The starting design is a 65-residue minibinder with three helices, modelled against a bacterial SET domain-containing protein, of which the sequence here may be a single domain. Every structure is computed, and every statement about binding is inferred from those predictions rather than measured.

The target sequence is MLLIDTYVGPSAIEGVGVFAAEPIRAGQMIYRFAPEFDRLIALAELDSLPESIRRFVDRYTYPYPGKPDVLVLDADNGRHMNHSLTPNTDFRDSVYGYAIADIAPGEEITCNYSEFEPGFEMMPSLVAAHARANGSDPSHAG

The binder starts as GLNMAEREELRKEMVKVFEEYLRTGDAEVLIHKMSRLGKKYNLEGEETVAEVEYVMAKHDEEARQ

The two are predicted to dock like this:
């Protein structure tokens, strides 16, 4: 659950992103997991969902801390937060999120997904190398 | 660490995720699901990436045969 005003709009990073609608100070808590508001989804539930909904869940959730078979779906704009290697937030305590810089209104709010999805930052290069496998394949880069 | 049975199950699940990616072209979903599988089996980031790399390489080797 985002604790500050935001809006969703076109992102220079990817697709849509989350933008500050108010000034945010460095060190301010901007996110808290809210069991009264956010959705917990057990991995076992995914098999009963329509494929389009499974893809939505696969894209917009993160693992619940200490329960790797449970996913969190943010009920608000927070699910649209984009990944950055140079984020303006800290989610290392993944049920709480903090600004690590002053964030101006209209600035995109980002996080490093590797703080709650181990190895995330290393996989884009691996996938891209595989996709770039030479035109006379069978040789993939990895 | 993972015993042989756990590692075999992890790799079967990763093969399914990789085959989904080959059908859909959705790299973002692939990366999320592979990271979550690593977390499910209590792997650190580097170990997770090594297992993904193994699965991708083995799948490609089998496709050449």
């Amino acid at each position: 659950m985002l604790l500050i005003d935001t809006y969703v709009g076109p992102s220079a990073i990817e697709g849509v992103g989350v933008f500050a609608a108010e000034p945010i100070r460095a060190g301010q808590m901007i996110y808290r997991f809210a069991p009264e508001f956010d959705r917990l989804i057990a991995l076992a539930e995914l098999d009963s969902l329509p494929e389009s909904i499974r893809r939505f869940v696969d894209r917009y959730t993160y693992p619940y801390p200490g329960k790797p078979d449970v996913l969190v779906l943010d009920a608000d704009n927070g699910r649209h937060m984009n990944h950055s290697l140079t984020p303006n937030t800290d989610f290392r305590d993944s049920v709480y999120g903090y600004a690590i810089a002053d964030i101006a209104p209209g600035e995109e709010i980002t996080c490093n997904y590797s703080e709650f999805e181990p190895g995330f930052e290393m996989m884009p290069s691996l996938v891209a190398a595989h996709a770039r496998a030479n035109g006379s394949d069978p040789s993939h880069a990895g | 660490g993972l015993n042989m049975a756990e590692r075999e199950e992890l790799r079967k699940e990763m093969v399914k995720v990789f085959e989904e990616y080959l059908r859909t072209g959705d790299a973002e979903v692939l990366i999320h699901k592979m990271s979550r599988l690593g977390k499910k089996y209590n792997l650190e980031g580097e170990e997770t990436v090594a297992e993904v790399e193994y699965v991708m390489a083995k799948h490609d080797e089998e496709a050449r045969q």

The binder's second helix supplies most of the interface. Its Glu28, Lys33 and Arg36 form salt bridges with the target's Arg59, Asp58 and Glu117, respectively, while its Ile31 rests on a hydrophobic patch around target Phe120, Met123 and Pro124. The third helix covers target Met122, Met123 and Leu126, and the first reaches target Val127 and His130. Each round mutates the incumbent, the best design so far.

What happens on changing alanine 27 to glutamate, near the start of the binder's second helix? The mutation is predicted to improve binding, and it is kept. Alanine only grazes target Val127, whereas glutamate packs against it. The longer side chain probably helps through its reach, even though binder Ser35 loses a hydrogen bond to the backbone of target Pro118.

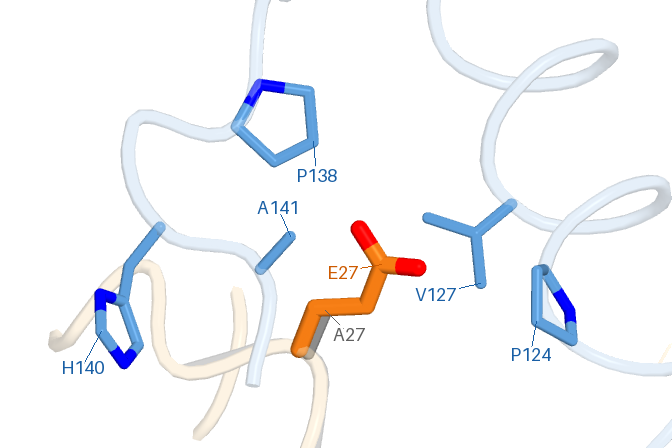
Alanine 27 to glutamate, with the old side chain in gray, the new one in orange and target residues, including Pro124 and Val127, in blue. Throughout, dashed lines are the polar contacts of just the one model drawn; the text goes by what most predictions agree on, which may be fewer bonds.

How does the binder fare with phenylalanine 18 to lysine in the first helix and valine 49 to isoleucine in the third? By the model it is far less likely to bind, so the incumbent stays. Binder Phe18 lies against target His130, and Val49 against target Met122 and Met123, but the mutant cannot be placed reliably. Losing the ring or crowding the methionines could each be responsible.

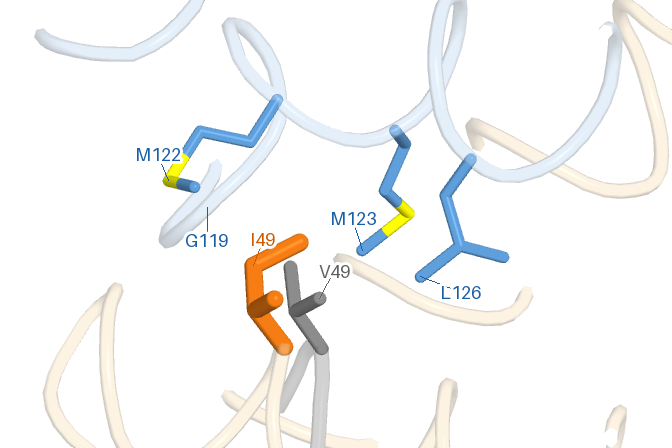
Valine 49 to isoleucine, beside target Met122, Met123 and Leu126.

Does reversing a charge in the first helix, lysine 16 to glutamate, matter? It is predicted to be harmful and is dropped. Neither side chain keeps a steady hold on the target. Binder Val29 loses its packing with target Arg59, but the contacts do not explain how the mutation leads there.

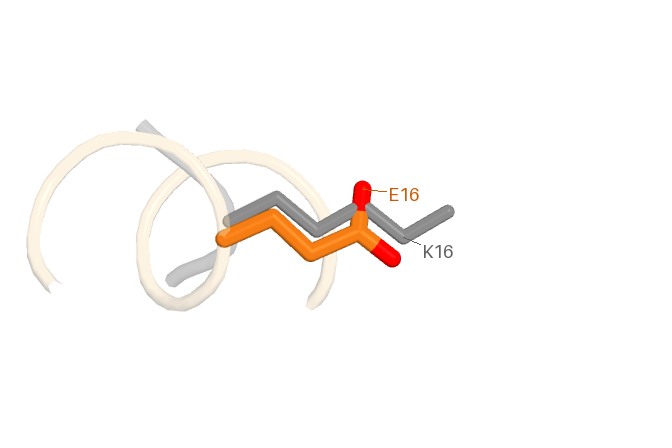
Lysine 16 to glutamate, with no target residue near enough to draw.

What of histidine 32 to lysine, in the middle of the second helix? This variant is predicted to bind more weakly and is set aside. Histidine packs against target Tyr113, Glu117 and Phe120 and hydrogen bonds to Glu117. Lysine bonds to the backbone of target Arg59 instead and leaves Phe120. In this setting the losses seem to outweigh the gains, which include a restored bond from binder Ser35 to the target backbone.

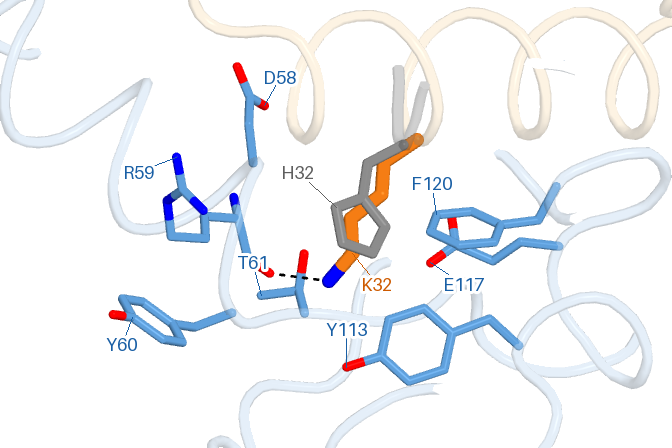
Histidine 32 to lysine, among target Arg59, Tyr113, Glu117 and Phe120.

What follows from glycine 25 to tyrosine, in the loop before the second helix, together with glutamate 27 to valine? The pair is predicted to impair binding and is not kept. Tyrosine, like glycine, finds no lasting partner, and valine still touches target Val127. Elsewhere, binder Ser35 regains its backbone bond, but Lys39 loses one to target Phe116 and Val49 leaves target Met123. Replacing a flexible glycine may shift the helices, though either mutation could be the cause.

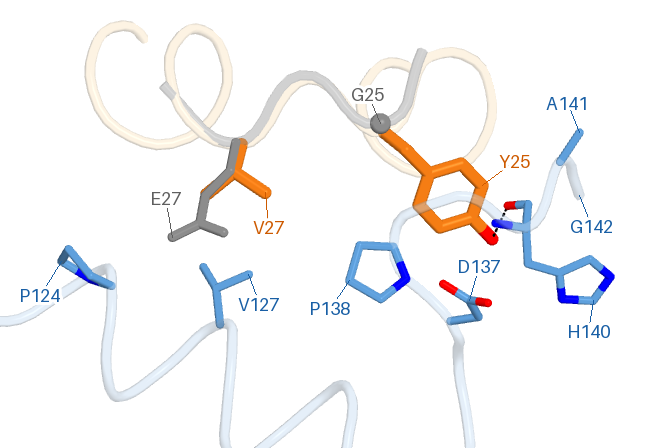
Glycine 25 to tyrosine and glutamate 27 to valine, with target residues including Pro124, Val127 and His140.

How does phenylalanine 18 to leucine do on its own? Weaker binding is predicted, and phenylalanine stays. Leucine is also hydrophobic, but it does not maintain the contact with target His130, which suggests that the ring's reach or flat face is useful here.

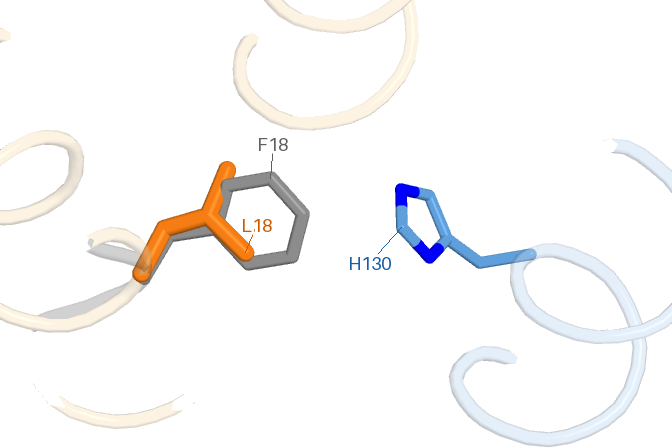
Phenylalanine 18 to leucine, near target His130.

What if isoleucine 31 to methionine accompanies histidine 32 to lysine? Together they are predicted to be helpful, and both enter the incumbent. Methionine covers the same target residues as isoleucine: Phe120, Met123 and Pro124. Lysine again bonds to the backbone of target Arg59, but now retains Phe120 as well. Binder Glu28 also reaches that ring, and Ser35 gains bonds to the backbone of target Glu117 and Pro118, although binder Arg36 and Val52 lose some packing.

Since lysine alone is predicted to be harmful, methionine makes the difference when lysine is present. Its flexible, unbranched chain may let its neighbors settle around the target's Phe120. Whether it would help beside histidine is untested.

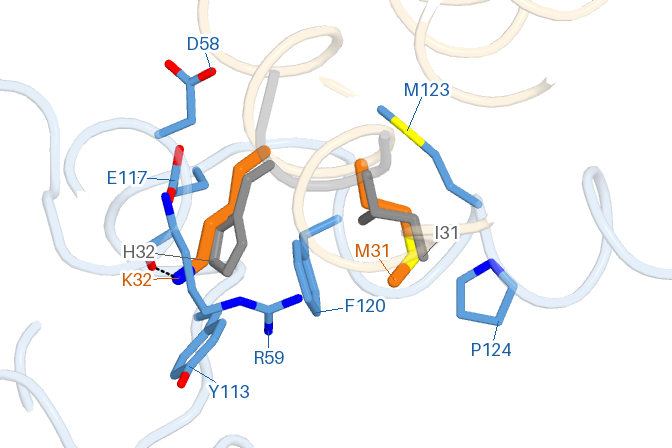
Isoleucine 31 to methionine and histidine 32 to lysine, with target Arg59, Tyr113, Glu117, Phe120 and Met123.

How does lysine 32 to glutamate combine with valine 49 to tyrosine? Predicted binding suffers greatly, and both are discarded. No dependable pose emerges, so any explanation rests on the old contacts. Glutamate cannot donate lysine's hydrogen bond and would face the target's negative Glu117, while tyrosine may be too large for valine's place against target Gly119, Met122 and Met123.

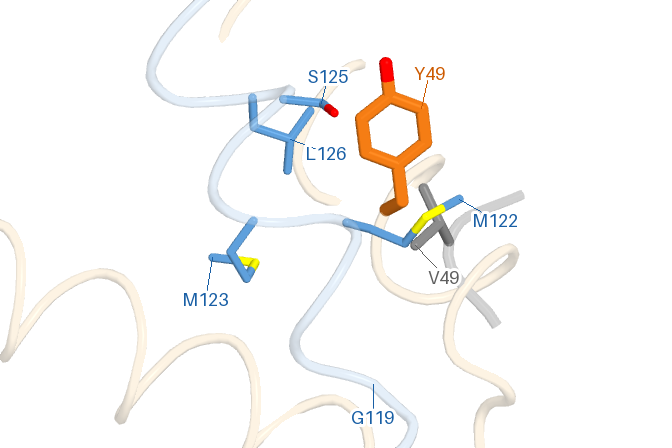
Valine 49 to tyrosine, beside target Gly119, Met122 and Met123.

What comes of trimming two side chains, valine 15 to alanine and serine 35 to alanine? The model makes this design less likely to bind, leaving the incumbent in place. Position 15, in the first helix, has no steady target contact either way. At 35, alanine still touches target Glu117 but has no hydroxyl to bond with the backbone of Glu117 and Pro118. That is a plausible cost, though packing also thins elsewhere and Val15 may support the binder's own fold.

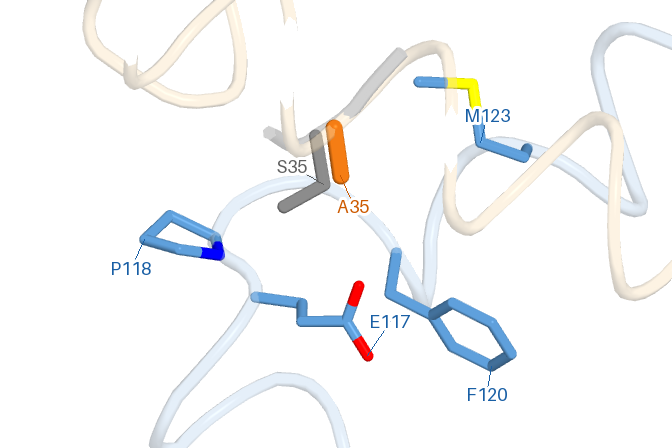
Serine 35 to alanine, next to target Glu117 and Pro118.

And arginine 36 to histidine, in the second helix? This single mutation is predicted to impair binding severely and is rejected. Arginine bonds to the backbone of target Asp58 and Thr61 and to the Thr61 side chain, packs against target Leu71, and pairs with target Glu117. Histidine is shorter and mostly uncharged, so it probably cannot span this network, and the model finds no convincing placement for the binder.

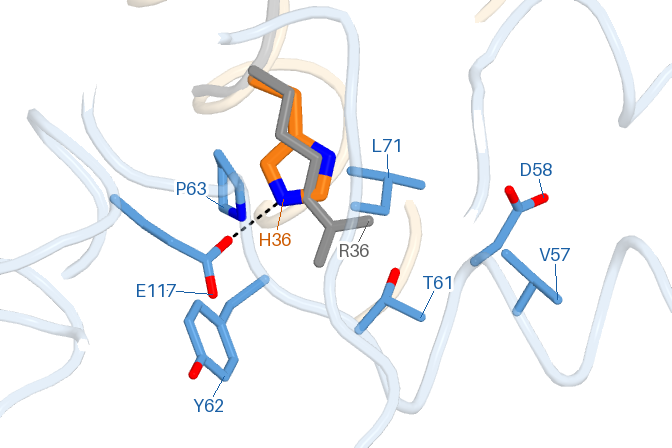
Arginine 36 to histidine, among target Asp58, Thr61, Leu71 and Glu117.

Where do methionine 31 to isoleucine and aspartate 60 to lysine lead? The design is predicted to bind much more weakly, so neither is retained. Binder Asp60, late in the third helix, hydrogen bonds to target His130 and Asn134, and lysine reverses its charge. Restoring isoleucine also recreates the pairing with binder Lys32 that fared worse earlier. With no reliable pose, the share of each is unclear.

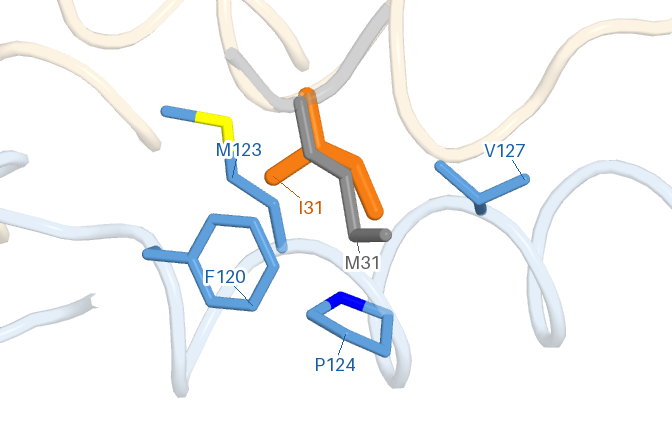
Methionine 31 to isoleucine, against target Phe120, Met123, Pro124 and Val127.

What is the effect of glutamate 28 to serine with lysine 32 to arginine? The combination is predicted to be very harmful, and the incumbent stands. Serine cannot reproduce the salt bridge to target Arg59, and arginine's broad tip may not fit where lysine lies among target Tyr113, Glu117 and Phe120. Both ideas are conjecture, because the binder's position becomes uncertain.

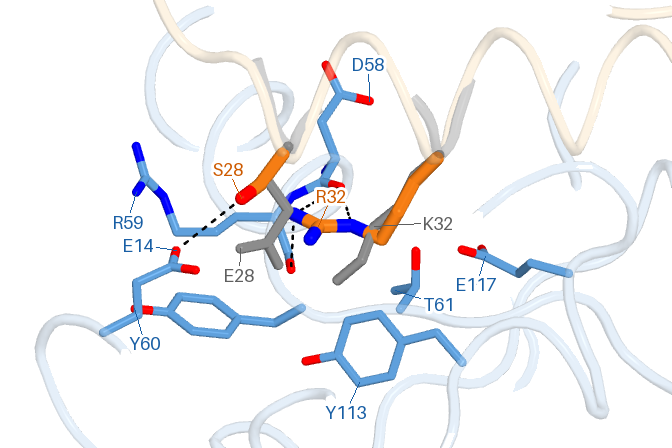
Glutamate 28 to serine and lysine 32 to arginine, with target Glu14, Arg59, Tyr113 and Glu117.

How about arginine 36 to tyrosine, paired with lysine 40 to glutamate a turn further along? Binding becomes far less likely, by the model, and the pair is dropped. There is no trustworthy pose to inspect. Binder Lys40 only brushes target Pro68, so the loss of arginine's polar network is the likelier cause, in keeping with the histidine result.

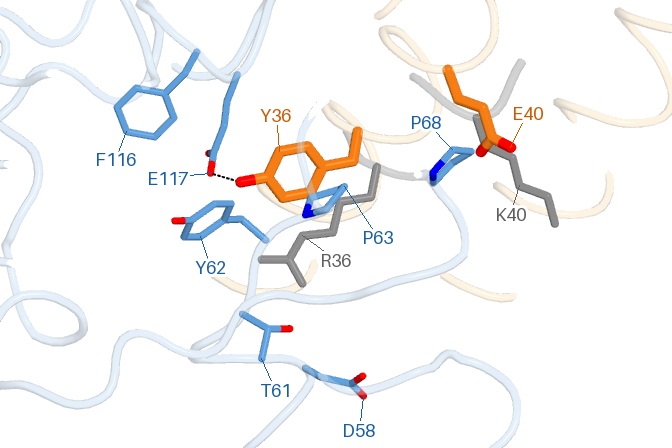
Arginine 36 to tyrosine and lysine 40 to glutamate, near target Asp58, Thr61, Pro68 and Glu117.

What do lysine 39 to leucine in the second helix and methionine 56 to isoleucine in the third bring? This design is predicted to bind more tightly and becomes the incumbent. Leucine keeps lysine's contacts with target Pro63 and Pro118, whose nonpolar rings may suit an uncharged partner. Isoleucine keeps target His130 but gives up Leu126, while binder Tyr21 gains packing with target Val127. Neither mutation can be credited alone.

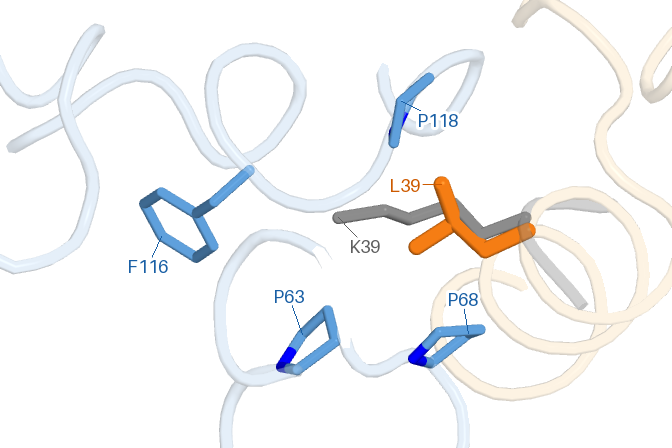
Lysine 39 to leucine, with target Pro63, Pro68, Phe116 and Pro118.

What happens when phenylalanine 18 to leucine comes with methionine 31 to phenylalanine? The pair is predicted to be harmless but no real gain, so the incumbent remains. Leucine again loses target His130, while the new ring at 31 keeps methionine's partners and adds target Val127. A loss and a gain may be cancelling.

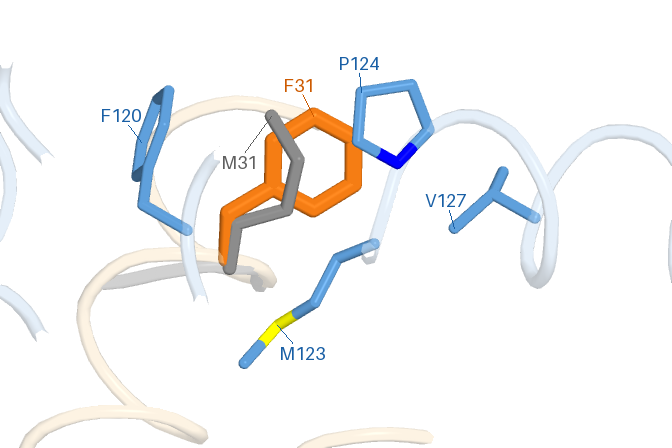
Methionine 31 to phenylalanine, against target Phe120, Met123, Pro124 and Val127.

How does the binder respond to leucine 30 to phenylalanine in the second helix and glycine 45 to proline early in the third? The mutations are predicted to improve binding, and both are carried forward. Leucine scarcely reaches target Val127, whereas phenylalanine packs against target Leu126. Proline turns glycine's glancing contact with target Pro118 into packing and may steady the start of its helix. These gains appear to outweigh the contacts lost by binder Val49 with target Gly119, and by binder Ile56 and Asp60 with target His130, though the round does not separate the two mutations.

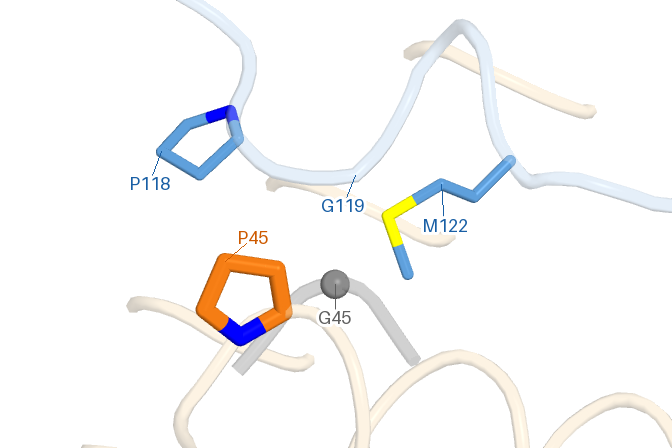
Glycine 45 to proline, beside target Pro118, Gly119 and Met122.

That design is the best overall and is predicted to bind far more tightly than the start. It carries the new residues Glu27, Phe30, Met31, Lys32, Leu39, Pro45 and Ile56.

Its sequence is GLNMAEREELRKEMVKVFEEYLRTGDEEVFMKKMSRLGLKYNLEPEETVAEVEYVIAKHDEEARQ

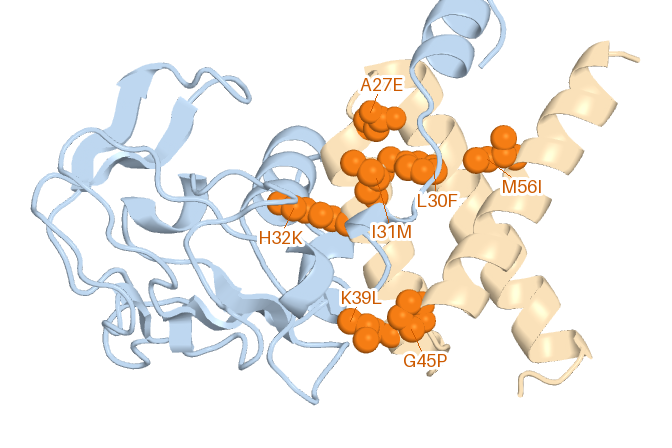
The final complex, with the target in pale blue, the binder in pale orange and side chains that differ from the start as orange spheres.

Against this target, the predictions favor a central helix that joins a polar network to hydrophobic packing. The clearest requirement is arginine at binder position 36, linking target Asp58, Thr61 and Glu117. Around it, the favored binder has an acid at 28 for target Arg59, a base at 33 for target Asp58, and a small hydrogen bond donor at 35. Lysine suits 32 when methionine, or apparently phenylalanine, occupies 31 and covers target Phe120 and Met123.

Further out, the predictions favor glutamate at 27, aromatic rings at 18 and 30 that end up against target Leu126, nonpolar residues at 39 and 45 against the target's prolines, and a compact valine at 49. They disfavor replacing binder Arg36, putting isoleucine at 31 beside Lys32, or making position 16 acidic. On the less certain evidence of paired mutations, they also argue against an acid at 32, extra bulk at 49 and a positive charge at 18 or 60.